Biochemist: Which surface of the target, a zinc ribbon domain-containing protein from Methanocorpusculaceae, does this minibinder cover?

The target sequence: MALLVKNLFCRGCGSPLKAKEADLILFCPACKKTMEFLDTDVGDVVPHIFAPKSENKDLVYLPFWRIDADINVTHCDTVGGFLRITKKPMRGLCNFYVCAADLMPRRTAGWNLEFSRSMPKAPEISDFRRAPHYPVVKNSKTAEKDAEFLFLKHEIDLSGTLQDIEYSFAVRGHELYYIPFIRRGDDLSPAV

The starting binder: MKYEIPEEDVKDERRLKFEFVMIVDLLKKESKSFREFKEKFEKVSEENYKKVKDEKLKERFLEVKKWAKRFMIEDARGFDDDYEELIR

Predicted structure:
Amino acid sequence: MALLVKNLFCRGCGSPLKAKEADLILFCPACKKTMEFLDTDVGDVVPHIFAPKSENKDLVYLPFWRIDADINVTHCDTVGGFLRITKKPMRGLCNFYVCAADLMPRRTAGWNLEFSRSMPKAPEISDFRRAPHYPVVKNSKTAEKDAEFLFLKHEIDLSGTLQDIEYSFAVRGHELYYIPFIRRGDDLSPAV
Amino acid sequence: MKYEIPEEDVKDERRLKFEFVMIVDLLKKESKSFREFKEKFEKVSEENYKKVKDEKLKERFLEVKKWAKRFMIEDARGFDDDYEELIR
């Protein structure tokens, strides 16, 4: 096991960065900036925090990467399958949400797909208002790869027997979102 | 066969990604445990890998397989705890 003995420092001012154990998101108290630890270096990130539908003492915040990608599908072929389509295809500039918390994928996969298909509108707030938040354990580069999987899964779900797809998936950027959930024991449910 | 990856699809990374996502989706639906899911995925992957002739395409195949393994599990209640080995 490698021993990490270095402190991380703000690139703008040189102050030591603050982070919870295992969290890839670091905070500089002097500059008031948030940063992502990525590939032995740090880079600026602006966190976005969604307001909950209502106040609740059991609120927690889960981190999600919003991946913006430009999608072009030049050919899509289905044969002998179910012809009724109940969901919209993902085309053009789309937003994909990828949970970055240390949770079992079976818990997060449904949220990722549902939020990527349709994210509820919610205003943003400036802080967690004393609610806890989960650390970010999945970096933005990994989240970008996950977004392409979400796209393909969505397209397969749209049609019964998708045979072929020719597409481009161009990542345009990423942003960090904290989405409120209500935590009751082991249960987590979205609060947006 | 449903689980056969056409050789021409290995030549196009995006088509290969599509094939692996389809395989993951189909195997998840037919498996009753994470162990069964993992075993079938590895078997199907190996059978298709053996058909790849070109060394550059072999490298591509393994990279896309690694990518697909990270997403084999969607929210599927009832799988046992063993699936964590596949994800991590």

Structural biologist: It covers a helical face bearing F149, L152 and I156, the strand from Q163 to F169, and a patch around M104 to R106. Every residue I number above 100 is the target's; the rest are the binder's. All structures and binding effects here are computed, with no experimental test.

Biochemist: True or false: W67L+R77S+Y83E makes little difference to the starting design.

Structural biologist: False; predicted binding improves, and all three changes carry forward. L67 gives up tryptophan's hydrogen bond to the K145 backbone but packs against K145 and F149. S77 gains contact with R106, while E83 loses tyrosine's packing on M104 and R106. No single change can take the credit.

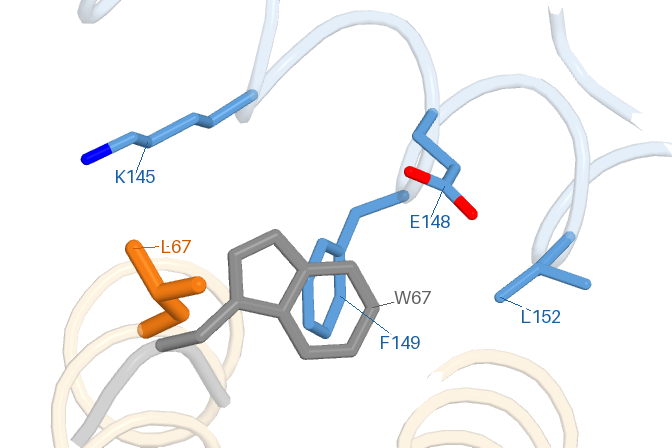
W67L near target K145 and F149, with the old side chain gray, the new one orange and target residues blue. Here and below, any dashes link polar atoms that lie close in one sampled model; a bond that most other predictions lack is treated as absent in the text.

Biochemist: Where does E74L land relative to the best design so far?

Structural biologist: On par in the predictions, so E74 stays. Glutamate rests against P105 and forms a salt bridge with K138, but sits near the negative D146. Leucine only grazes this area, so losing an attraction and a repulsion may roughly cancel.

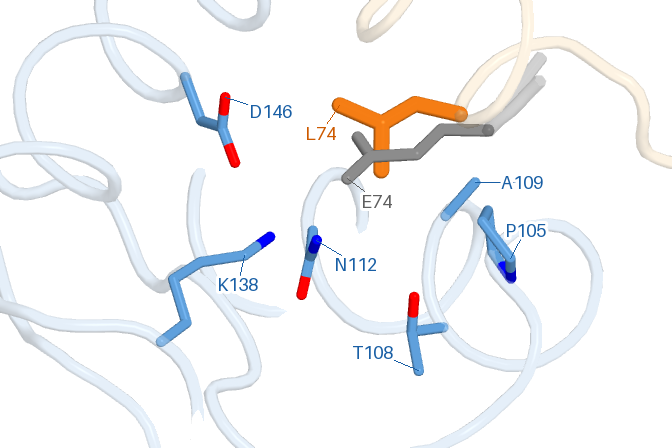
E74L near target P105, K138 and D146.

Biochemist: Which should bind more tightly, R14W+K17R or the best design so far?

Structural biologist: The best design so far, by a wide predicted margin. In its helix 2, R14 holds Y167, and K17 lies against F149 while pairing with E148. The variant cannot be placed reliably, so its contacts offer no explanation.

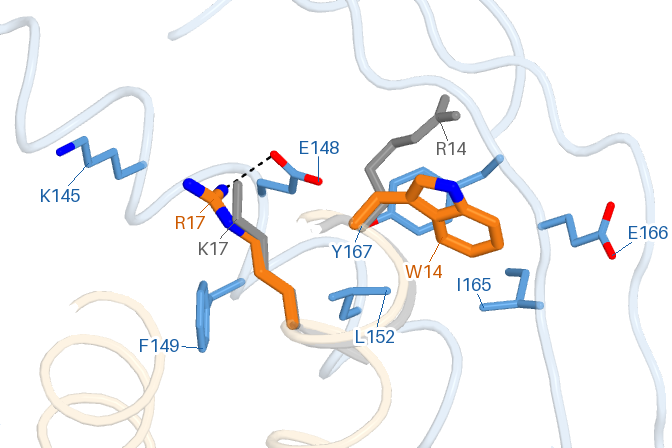
R14W+K17R near target E148, F149 and Y167.

Biochemist: True or false: F18Y+D81Y hardly alters binding.

Structural biologist: False; modeled binding weakens. F18 nestles among L152, I156 and the stretch from L162 to I165, whereas D81, in a loop, just brushes R106. An added hydroxyl may suit F18's largely nonpolar site poorly, but the variant's pose is uncertain and either change could be responsible.

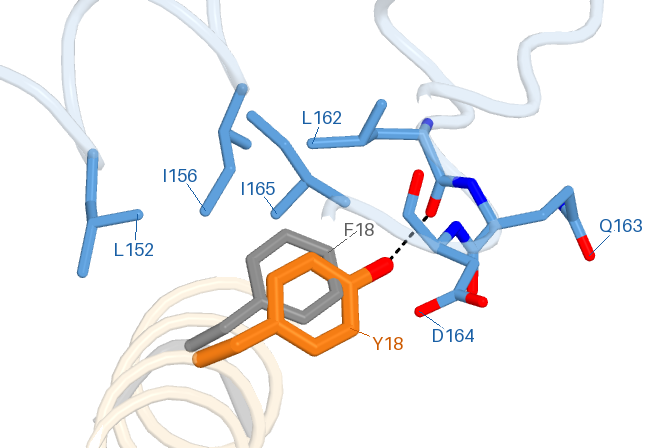
F18Y near target L152, I156, L162 and I165.

Biochemist: Where does D9N+E19K rank?

Structural biologist: Far higher in predicted binding, and it becomes the best design so far. Neither original residue makes a steady contact. Now N9 hydrogen-bonds to D164, and K19 to the backbone of Q163. Removing two negative charges near an acidic strand plausibly helps too.

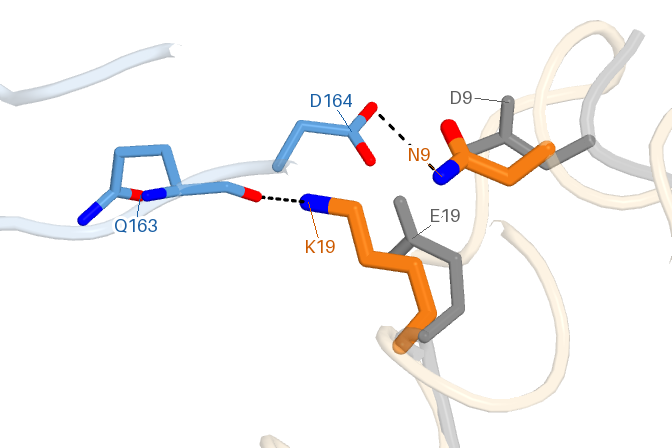
D9N+E19K near target Q163 and D164.

Biochemist: Compare R15S with that design: which binds more tightly?

Structural biologist: The predictions favor keeping R15. Arginine forms a salt bridge with D164, whereas the short serine makes no lasting contact. The N9 and K19 hydrogen bonds vanish too, suggesting that R15 steadies this whole edge.

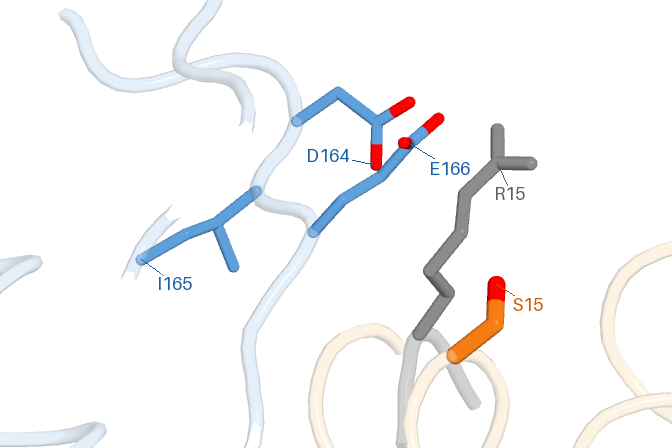
R15S near target D164, I165 and E166.

Biochemist: True or false: E83Y leaves binding much the same.

Structural biologist: False; computed binding improves, so the starting tyrosine returns to helix 5 and stays. By this stage E83 contacts M104, P105 and R106, with a hydrogen bond to the R106 backbone and a salt bridge to its side chain. Tyrosine keeps all but the salt bridge, and its ring may fit the nonpolar methionine and proline better.

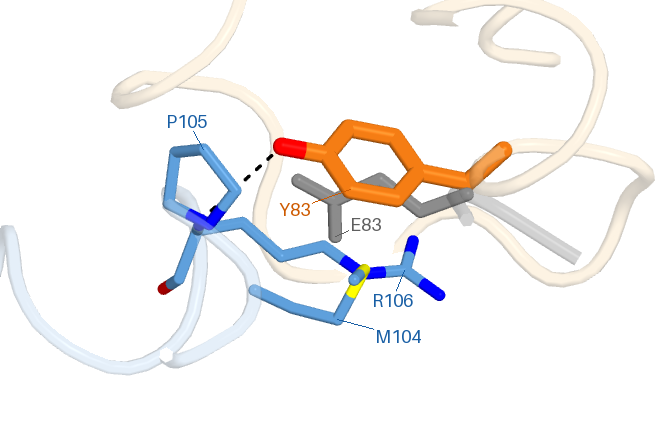
E83Y near target M104, P105 and R106.

Biochemist: Where does R70D land against this updated design?

Structural biologist: Below it in the predictions. R70, in helix 4, pairs with D146 despite lying near the positive K138. Aspartate makes no stable contact, and losing that pairing probably outweighs a new salt bridge between D75 and K153.

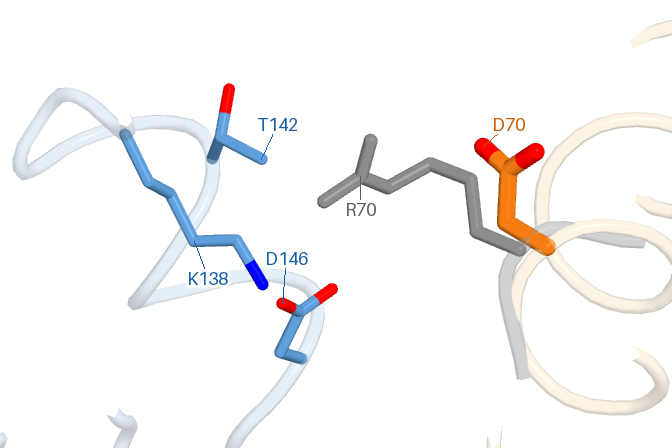
R70D near target K138, T142 and D146.

Biochemist: Which holds the target better, N9E+A76E or the best design so far?

Structural biologist: The best design so far is expected to bind far more tightly. E9 loses asparagine's hydrogen bond to D164, E76 loses alanine's faint touch on R106, and the K19 and F79 hydrogen bonds also go. Repulsion between E9 and D164 is one possible cause.

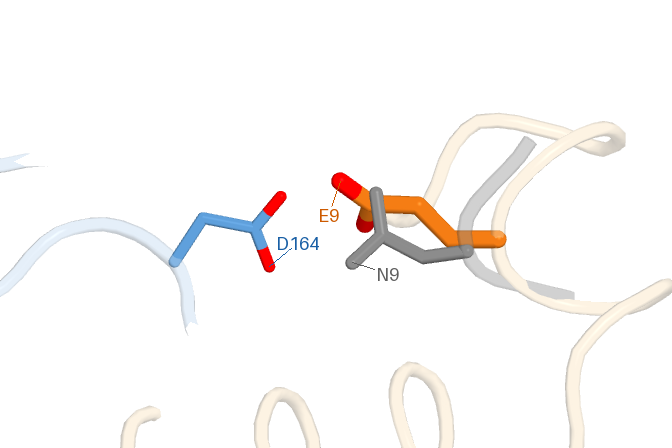
N9E near target D164.

Biochemist: True or false: K17R+K19H+D75E has little effect.

Structural biologist: False; predicted binding falls sharply. R17 keeps lysine's contacts with E148 and F149, and E75 turns a glancing contact with K153 into a salt bridge. H19 loses the hydrogen bond to Q163. That loss may matter, but the contacts don't readily explain so large a drop.

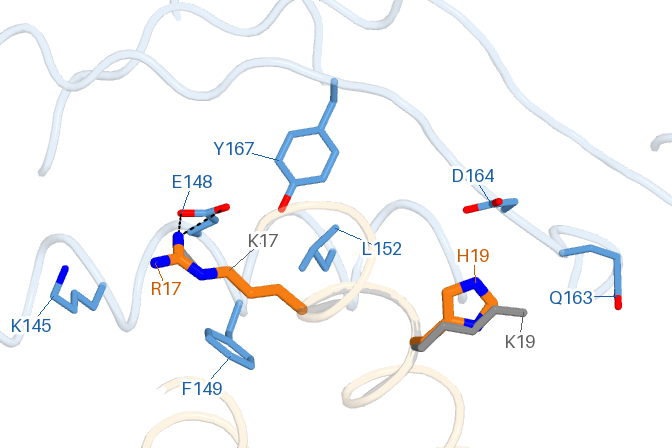
K17R+K19H near target E148, F149, Q163 and D164.

Biochemist: Where does K17I+F18M stand?

Structural biologist: Far below the best design so far, as modeled. I17 still touches F149 but cannot form lysine's salt bridge with E148. M18 retains only I165 from phenylalanine's broad set of partners, suggesting that a flexible chain fills this site less well than a ring, though the two effects cannot be separated.

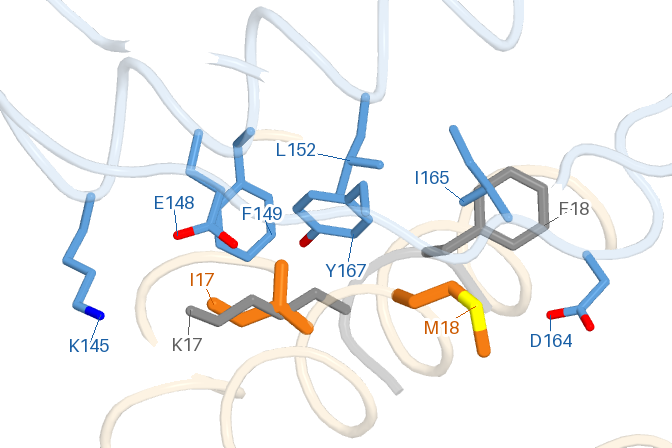
K17I+F18M near target E148, F149, L152 and I165.

Biochemist: Compare V21D+M22A with the best design so far: which binds more tightly?

Structural biologist: The best design so far is predicted to, by a long way. V21 sits against F149, L152 and I156, and M22 against I156 and Q163. The variant has no dependable pose, but putting a charge on that greasy face while trimming its neighbor is probably costly.

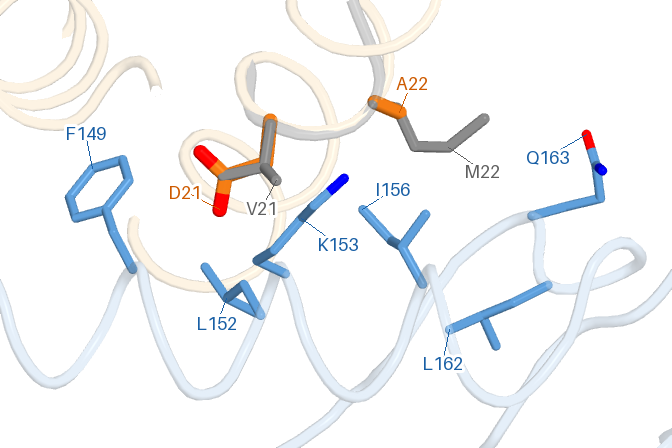
V21D+M22A laid onto the earlier design's pose, near target F149, L152, I156 and Q163.

Biochemist: True or false: N9F+R14Y+R70Y barely shifts binding.

Structural biologist: False; computed binding is much weaker. F9 touches D164 without asparagine's hydrogen bond, and Y70 trades the D146 salt bridge for contact with T142. Y14 keeps the contacts with Y167 and S168 and adds F169. Aromatic packing apparently fails to replace the lost polar interactions.

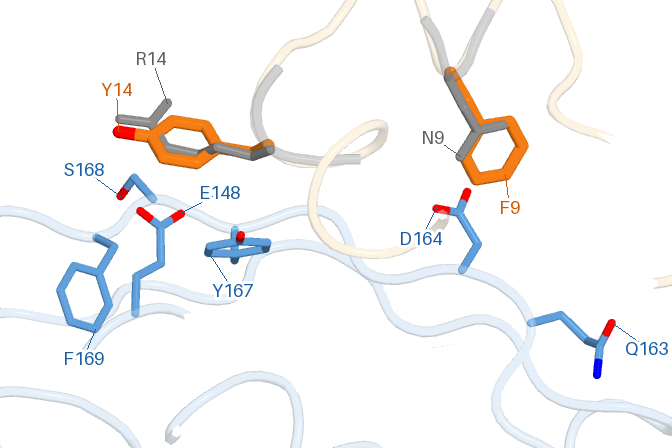
N9F+R14Y near target D164, Y167, S168 and F169.

Biochemist: Where does E74T land relative to the best design so far?

Structural biologist: Below it in predicted binding. Threonine loses glutamate's salt bridge with K138 and its packing against P105, only skimming P105, R106 and A109.

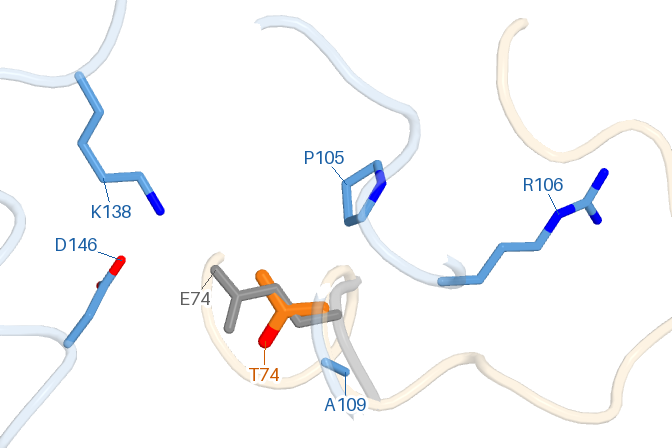
E74T near target P105, R106, A109 and K138.

Biochemist: And which binds more tightly, E74S or the best design so far?

Structural biologist: Neither; they are predicted to be about equal, and E74 stays. Serine keeps the P105 contact without the salt bridge. Since leucine is tolerated too, that bridge seems dispensable, and the contacts don't explain why threonine fares worse.

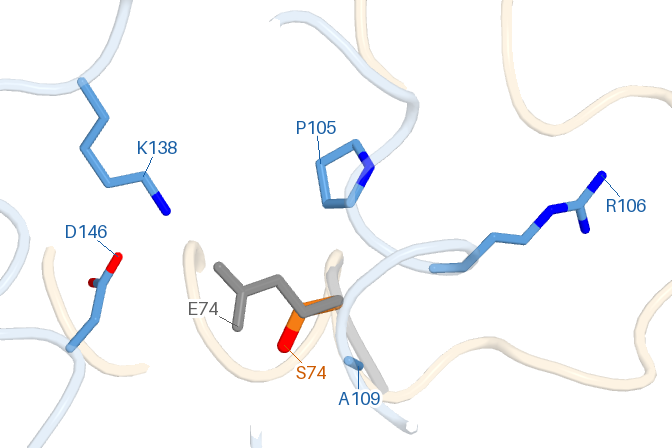
E74S near target P105, K138 and D146.

Biochemist: True or false: R15F changes binding very little.

Structural biologist: False; modeled binding deteriorates greatly. Phenylalanine leans on E166 instead of pairing with D164, and N9's hydrogen bond disappears. As with serine, this suggests that the acidic strand favors a positive partner here.

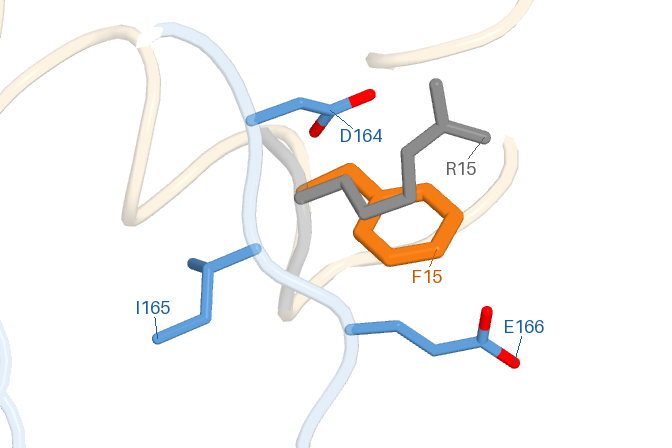
R15F near target D164, I165 and E166.

Biochemist: Which design is best overall?

Structural biologist: The one carrying D9N+E19K+W67L+R77S. It is predicted to bind far better than the start, with a confidently modeled interface.

Its sequence: MKYEIPEENVKDERRLKFKFVMIVDLLKKESKSFREFKEKFEKVSEENYKKVKDEKLKERFLEVKKLAKRFMIEDASGFDDDYEELIR

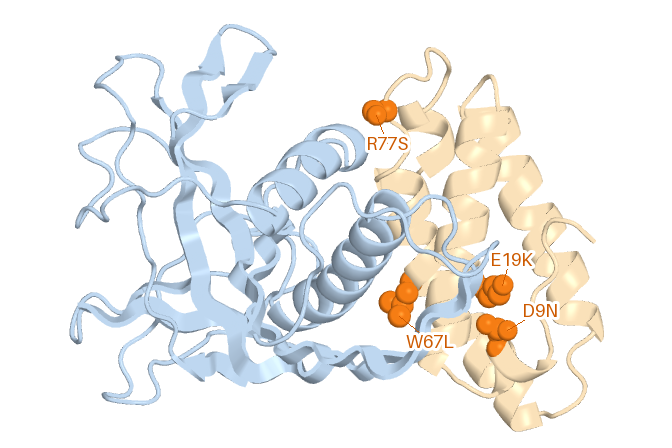
The final complex, with the target pale blue, the binder pale orange and side chains that differ from the start as orange spheres.

Biochemist: What does this target want from a binder?

Structural biologist: The predictions favor a nonpolar center, with F18, V21, M22, L67 and F71 covering the face around F149, L152 and I156. Around it they favor positive side chains facing acids: R15 with D164, K17 with E148, and R70 with D146. Hydrogen-bond donors N9 and K19 line the strand, and the aromatic Y83 covers M104 to R106. Single changes support R15, R70 and Y83; the rest is inferred from combined changes or contacts alone.

Position 74 accepts glutamate, leucine or serine, though threonine does worse. The predictions argue against replacing the arginines at 15 and 70 and, more tentatively, against acids at 9 and 19, altering the F18 ring, or adding charge to the nonpolar center.